Designing an antibody against a bacterial EndoU nuclease domain-containing protein

The target is a bacterial EndoU nuclease domain-containing protein from Lachnospiraceae: MLETSYGKSTLNSLKNTENFTDSAIEHIFEGQVNARGKAVGYHYKGIEGTSGNVIPGTESSVNNIGVYKAQVEVNGIPKTANGGFSTFYSKNLSPQQVVDAINEAYSNCELKLGTRNTYQGVANNGMKIDMFLDQSGKIISAFPEE

The starting binder is an antibody Fv, with its heavy and light chains each numbered sequentially: VH: EVQLVQSGAEVKKPGASVKVSCKASGYDFTFFNMYWVRQAPGQGLEWIGEIDPSNGKTNFNEKFKSRATLTVDTSTSTAYLELSSLRSEDTAVYYCARGPPYNYWGQGTLVTVSS VL: DIQMTQSPSSLSASVGDRVTITCKASQNIIRRVAWFQQKPGKAPKGLIRSNGKLGSGVPSRFSGSGSGTDFTLTISSLQPEDFATYYCQQHYNSLKTFGQGTKVEIK

Every structure and binding outcome here comes from computation rather than experiment.

Trial 1. Problem: What's the binding outcome of changing R to M at light position 49? Solution: A predicted reduction. This framework change trades a positive charge for a flexible, nonpolar side chain. Neither version settles into a reliable position on the target, so there are no contacts to explain the drop. The starting sequence remains the working design.

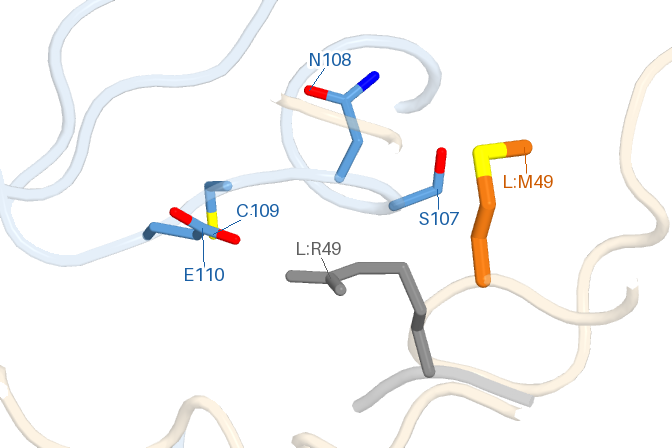
Light position 49 changes from R (old side chain, gray) to M (new side chain, orange), with target S107, N108, C109 and E110 in blue. Each close-up shows one of several predicted models, with close polar atoms joined by dashes; the description keeps to bonds found in a majority of the models.

Trial 2. Problem: Suppose someone changes R to L at light position 49. Would that be an upgrade? Solution: No, the prediction is a downgrade. Leucine is branched and, like methionine, uncharged. The two results suggest that this framework site prefers arginine to a nonpolar residue, but the binder's placement is still too uncertain to say why. Light R49 stays.

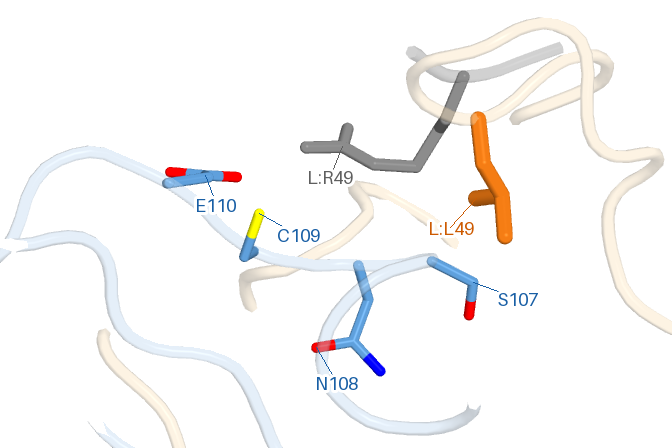
R to L at light position 49 is shown with target S107, N108, C109 and E110.

Trial 3. Problem: A colleague asks about R to Y at light position 32 together with Y to D at light position 92. How does that variant compare with the working design? Solution: It is predicted to bind more poorly. CDR-L1 swaps a positive charge for a ring, while CDR-L3 swaps a ring for a negative charge. With no dependable pose before or after, the cause is unclear, and neither change is kept.

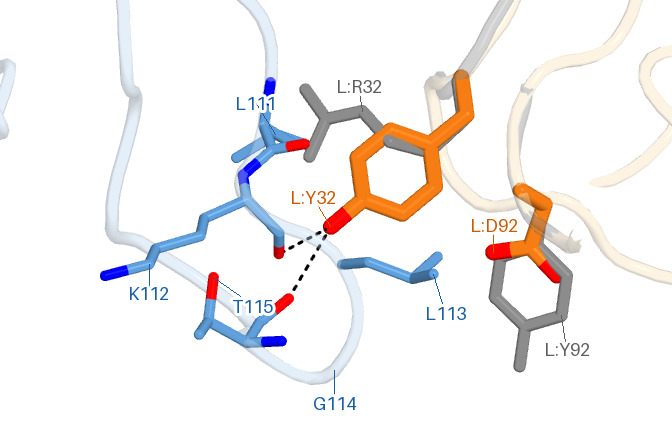
R to Y at light position 32 and Y to D at light position 92 are shown with target L111 through T115, the old binder laid onto the new pose.

Trial 4. Problem: How does R to I at light position 32 affect binding? Solution: It boosts predicted binding greatly. The binder now takes up a well-defined position, with light I32 in CDR-L1 resting against target Y119. A compact hydrophobic side chain plausibly suits that aromatic surface better than a long, charged one. This variant becomes the working design.

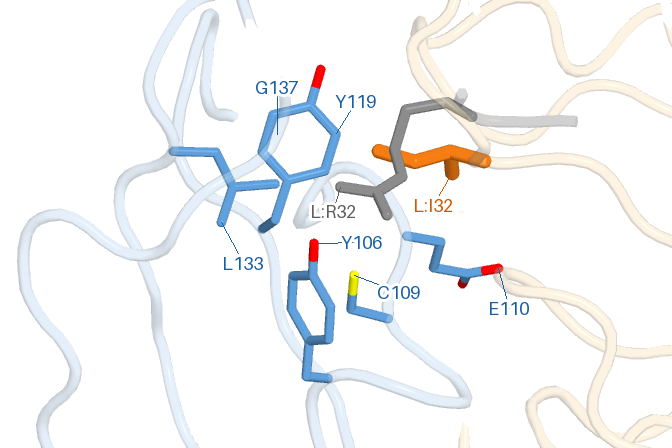
R to I at light position 32 is shown with target Y106, C109, E110, Y119, L133 and G137.

Trial 5. Problem: Does Y to F at heavy position 102, with K to L at light position 96, improve recognition of the target? Solution: No, predicted recognition worsens sharply. Beforehand, heavy Y102 in CDR-H3 hydrogen-bonds to target E110, and light K96 in CDR-L3 grazes target E110 and L111. Afterward, the binder has no reliable placement. Stripping both a hydroxyl and a positive charge from around an acidic residue may be costly, though this trial cannot separate the two. Both changes are dropped.

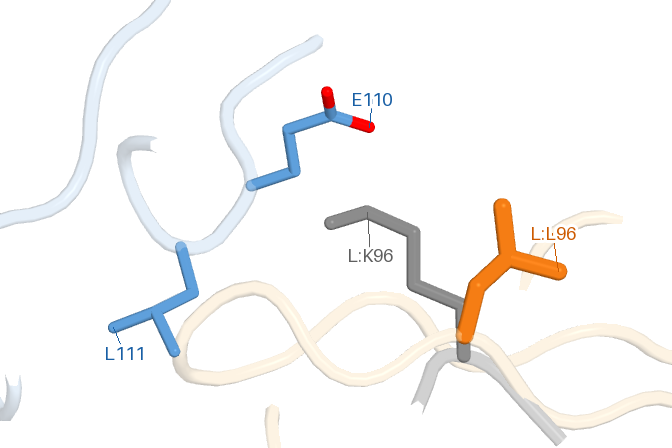
K to L at light position 96 is shown with target E110 and L111, the variant laid onto the earlier design's pose.

Trial 6. Problem: What's the binding outcome of N to R at light position 93? Solution: A computed reduction. In CDR-L3, the asparagine brushes target L111, whereas the arginine brushes target Y119. Elsewhere, light H91 trades its hydrogen bond to target E110 for one to the backbone of target C109, and heavy Y35 comes to rest on E110. That rearrangement may be the cost, with the arginine gaining no firm contact in return. Light N93 stays.

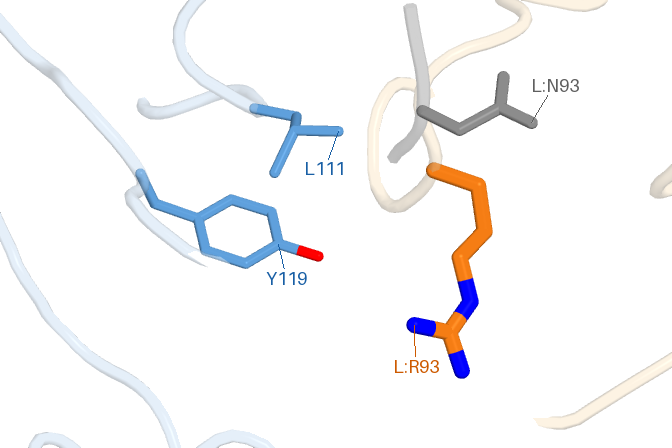
N to R at light position 93 is shown with target L111 and Y119.

Trial 7. Problem: Suppose we change Y to F at light position 92. Would that be an upgrade? Solution: No, the prediction is more of a wash. Either CDR-L3 residue lies against target Y119 and hydrogen-bonds to it through the binder's backbone, so the hydroxyl appears dispensable. Heavy P100 shifts from target E110 to V122, and light S50 gains a backbone hydrogen bond with target S107, to no net benefit. The working design is unchanged.

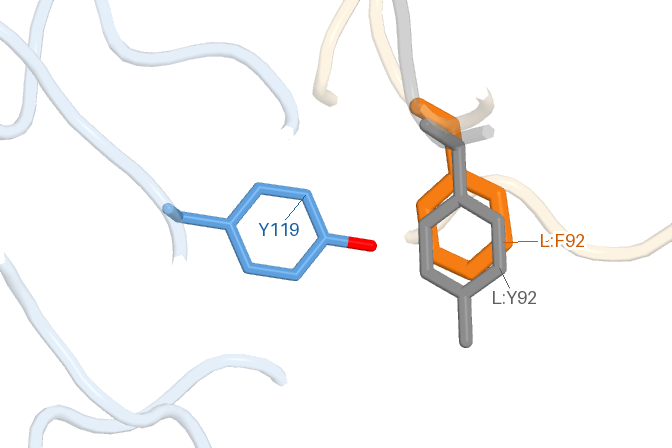
Y to F at light position 92 is shown with target Y119.

Trial 8. Problem: My colleague wants an opinion on Y to M at heavy position 102. Does it bind any differently from the working design? Solution: No, predicted binding is comparable. The tyrosine's hydrogen bond to target E110 disappears, and methionine finds no lasting partner. Meanwhile, heavy Y35 settles against E110, and light S50 gains a backbone hydrogen bond with target S107 and contact with N108. Either the lost bond matters little or these gains offset it. The change is not kept.

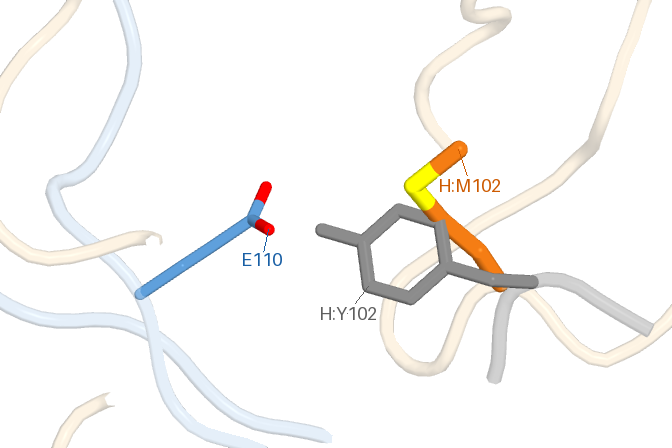
Y to M at heavy position 102 is shown with target E110.

Trial 9. Problem: Briefly, how do F to D at heavy position 31 and Y to G at light position 92 together affect binding? Solution: They erode predicted binding severely. Heavy F31 in CDR-H1 covers target G126 and K128, and light Y92 covers target Y119, each also making a hydrogen bond through its backbone. The variant no longer docks convincingly. Losing aromatic packing at two separate patches is a likely cause, though neither change can be blamed alone. Both are discarded.

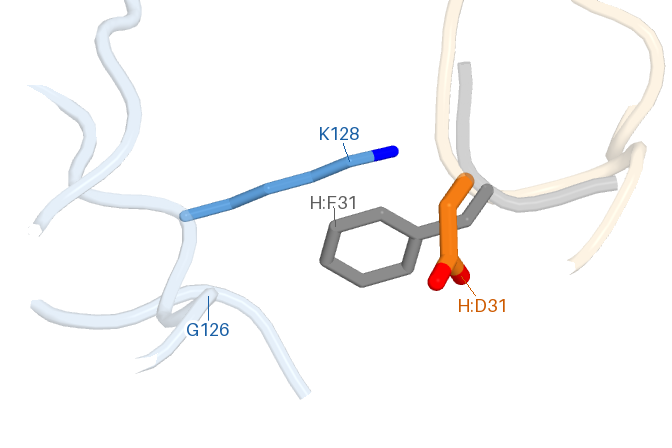
F to D at heavy position 31 is shown with target G126 and K128, the variant laid onto the earlier design's pose.

Trial 10. Problem: Does P to H at heavy position 100 improve recognition? Solution: No, modelled recognition is essentially unaffected. The CDR-H3 proline leans on target E110. Histidine keeps that contact, adds a hydrogen bond to it and reaches target Q120 and V122, but heavy F31 loses its contact with target G126. That loss, or the cost of burying a polar ring, may cancel the gains. Proline stays.

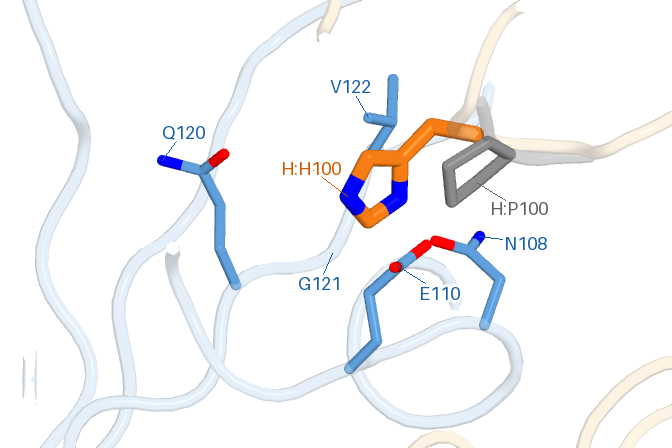
P to H at heavy position 100 is shown with target N108, E110, Q120, G121 and V122.

Trial 11. Problem: What's the binding outcome of Y to G at heavy position 102? Solution: A predicted improvement. The hydrogen bond to target E110 is lost and glycine makes no persistent contact, so the contacts do not explain the gain. Since methionine here is neutral, one possibility is that CDR-H3 benefits from much less bulk or a freer backbone. Heavy G102 joins the working design.

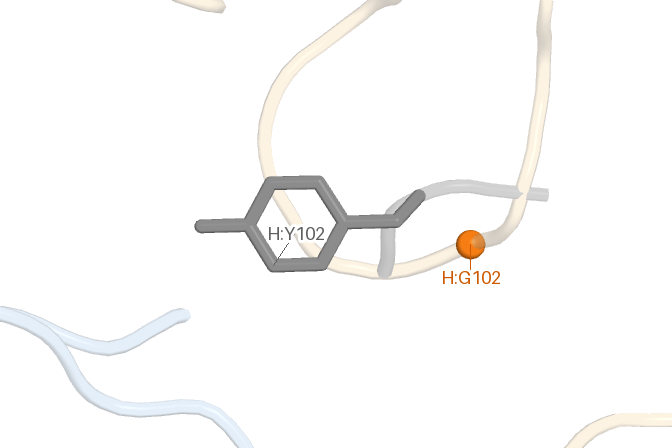
Y to G at heavy position 102 is shown with the old binder laid onto the new pose and no target residue close enough to draw.

Trial 12. Problem: Suppose someone combines R to F at light position 31 with H to K at light position 91. Would that be an upgrade? Solution: Yes, a predicted upgrade. Light R31 in CDR-L1 has no stable partner, whereas phenylalanine nestles against a largely nonpolar patch of target Y106, C109, L133 and G137. In CDR-L3, light K91 retains the histidine's packing against target E110 and its backbone hydrogen bond with L111, and adds a salt bridge to E110. Light S50 and N51 also gain contacts around target S107 and N108. Both changes look chemically well matched, but their shares of the gain are unknown. Both enter the working design.

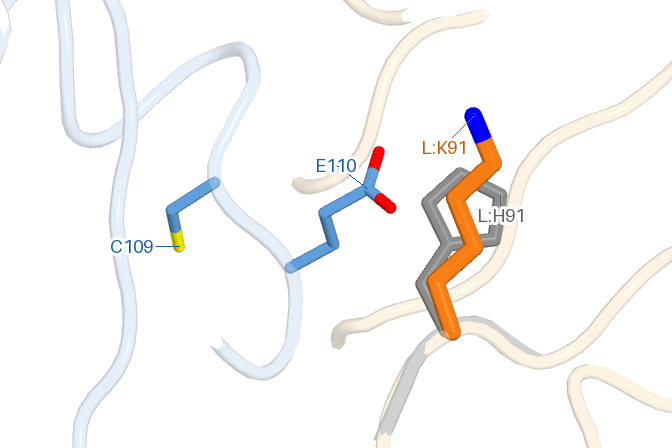
H to K at light position 91 is shown with target C109 and E110.

Trial 13. Problem: A colleague asks about T to S at heavy position 58 plus P to G at heavy position 100. How does this variant compare? Solution: Binding is expected to be comparable. Either residue at position 58, in CDR-H2, only skims target L113. Glycine gives up the proline's packing against target N108 and E110, keeping just a faint touch on E110, while light K96 gains a hydrogen bond to the backbone of target L111. These effects may balance, and neither change is carried forward.

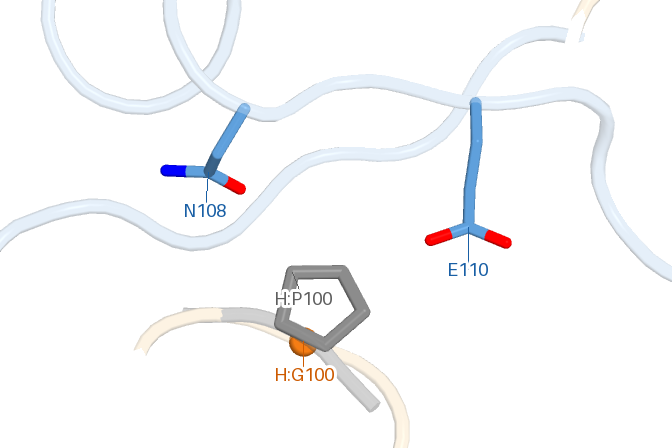
P to G at heavy position 100 is shown with target N108 and E110.

Trial 14. Problem: In short, what does K to L at heavy position 57 do to binding? Solution: It leaves predicted binding about as is. Both CDR-H2 side chains sit against target L113. Lysine probably makes this contact with its hydrocarbon stem, a job leucine can do without the charge. The working design keeps heavy K57.

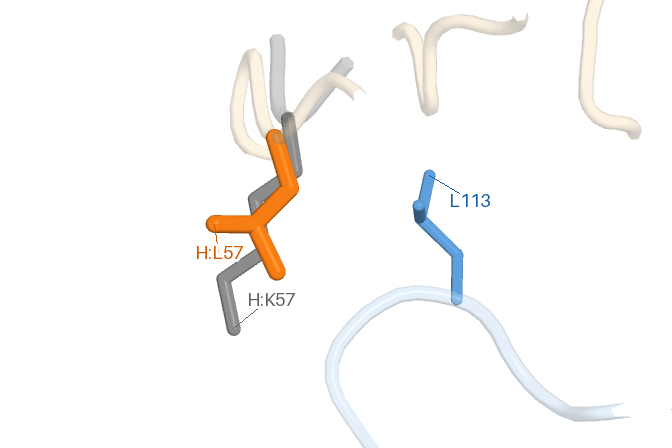
K to L at heavy position 57 is shown with target L113.

Trial 15. Problem: Does Y to F at light position 92 improve recognition in the current working design? Solution: No, computed recognition is much the same. As in trial 7, the ring packing and backbone hydrogen bond to target Y119 survive, again suggesting that the hydroxyl adds little. Light N28 loses its hydrogen bond to the backbone of target Q135 without an evident penalty. Tyrosine stays.

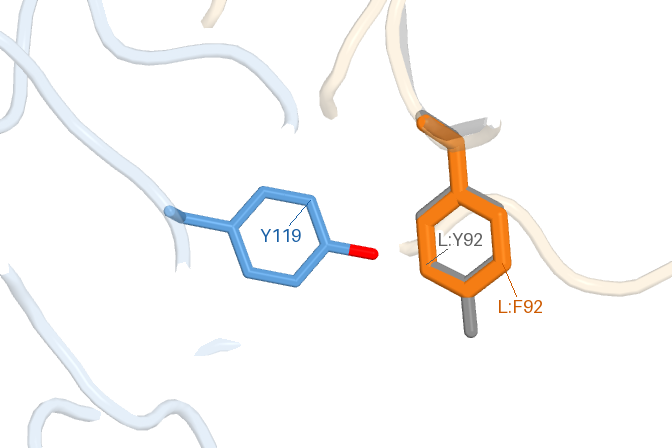
Y to F at light position 92 is shown beside target Y119.

Trial 16. Problem: What's the binding outcome of I to Y at light position 30? Solution: A predicted reduction. The CDR-L1 isoleucine rests on target G137. Tyrosine also reaches target L133 and Q135, while light N28 loses its hydrogen bond to the Q135 backbone. That same loss is tolerated in trial 15, so the contacts alone do not explain the drop. The larger ring may crowd the loop. Light I30 stays.

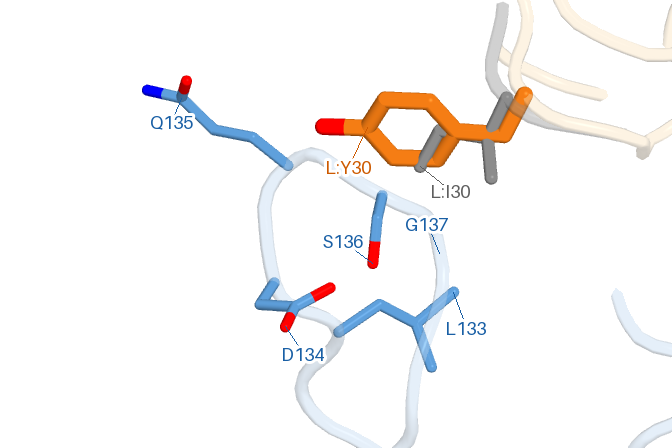
I to Y at light position 30 is shown with target L133, D134, Q135, S136 and G137.

Trial 17. Problem: Suppose we change F to I at heavy position 31. Would that be an upgrade? Solution: No, it is predicted to be a wash. Isoleucine keeps the backbone hydrogen bond to target K128 but loses the ring's packing against G126 and K128. Light N28 again lets go of target Q135. The ring therefore seems dispensable, which suggests that trial 9 reflects the added aspartate, the glycine at light position 92, or the combination. Heavy F31 stays.

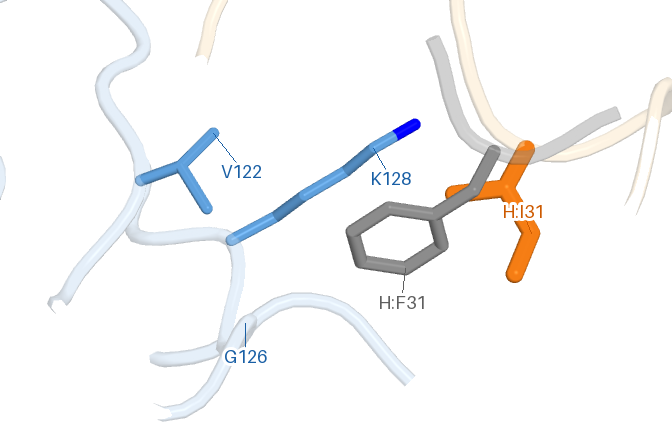
F to I at heavy position 31 is shown with target V122, G126 and K128.

The best design overall is the one from trial 12, which has a confidently modelled interface and is predicted to bind far better than the start. It carries R to F at light position 31, R to I at light position 32, H to K at light position 91 and Y to G at heavy position 102.

Its sequence is: VH: EVQLVQSGAEVKKPGASVKVSCKASGYDFTFFNMYWVRQAPGQGLEWIGEIDPSNGKTNFNEKFKSRATLTVDTSTSTAYLELSSLRSEDTAVYYCARGPPGNYWGQGTLVTVSS VL: DIQMTQSPSSLSASVGDRVTITCKASQNIIFIVAWFQQKPGKAPKGLIRSNGKLGSGVPSRFSGSGSGTDFTLTISSLQPEDFATYYCQQKYNSLKTFGQGTKVEIK

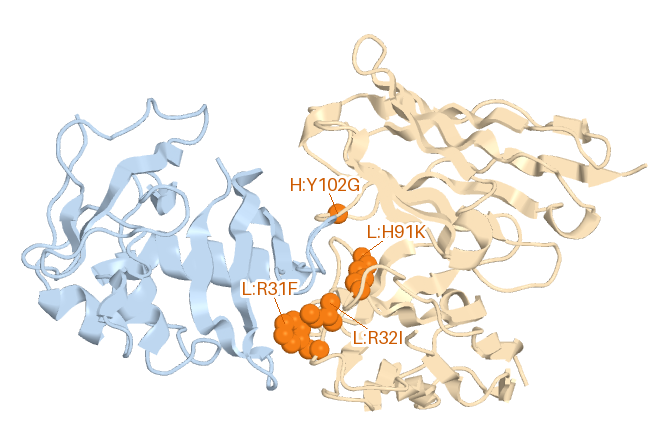
The whole final complex shows the target in pale blue and the binder in pale orange, with side chains that differ from the start as orange spheres.

So what does this target want from a binder? The predictions favor a hydrophobic CDR-L1 against target Y106, C109, Y119, L133 and G137. Isoleucine at light position 32 has the clearest support, accompanied by phenylalanine at 31 and isoleucine at 30. At light position 92, either Y or F supplies a ring for target Y119.

They also favor positive charges and hydrogen-bond donors around target E110. Light K91 and K96 form salt bridges with it and heavy Y35 donates a hydrogen bond, although the like charge of heavy E50 sits nearby, untested. Backbone hydrogen bonds from light S50, light K91 and heavy F31 to target S107, L111 and K128, respectively, round out the interface. Glycine is the best residue tried at heavy position 102, while heavy positions 31, 57 and 100 allow some variation.

The predictions argue against M or L at light position 49, at least in the starting design, and against tyrosine at light position 30 or arginine at light position 93. The changes most worth avoiding come in pairs: heavy F102 with light L96, which removes polar partners near target E110, and heavy D31 with light G92, which replaces two packing rings with an acid and a bare backbone.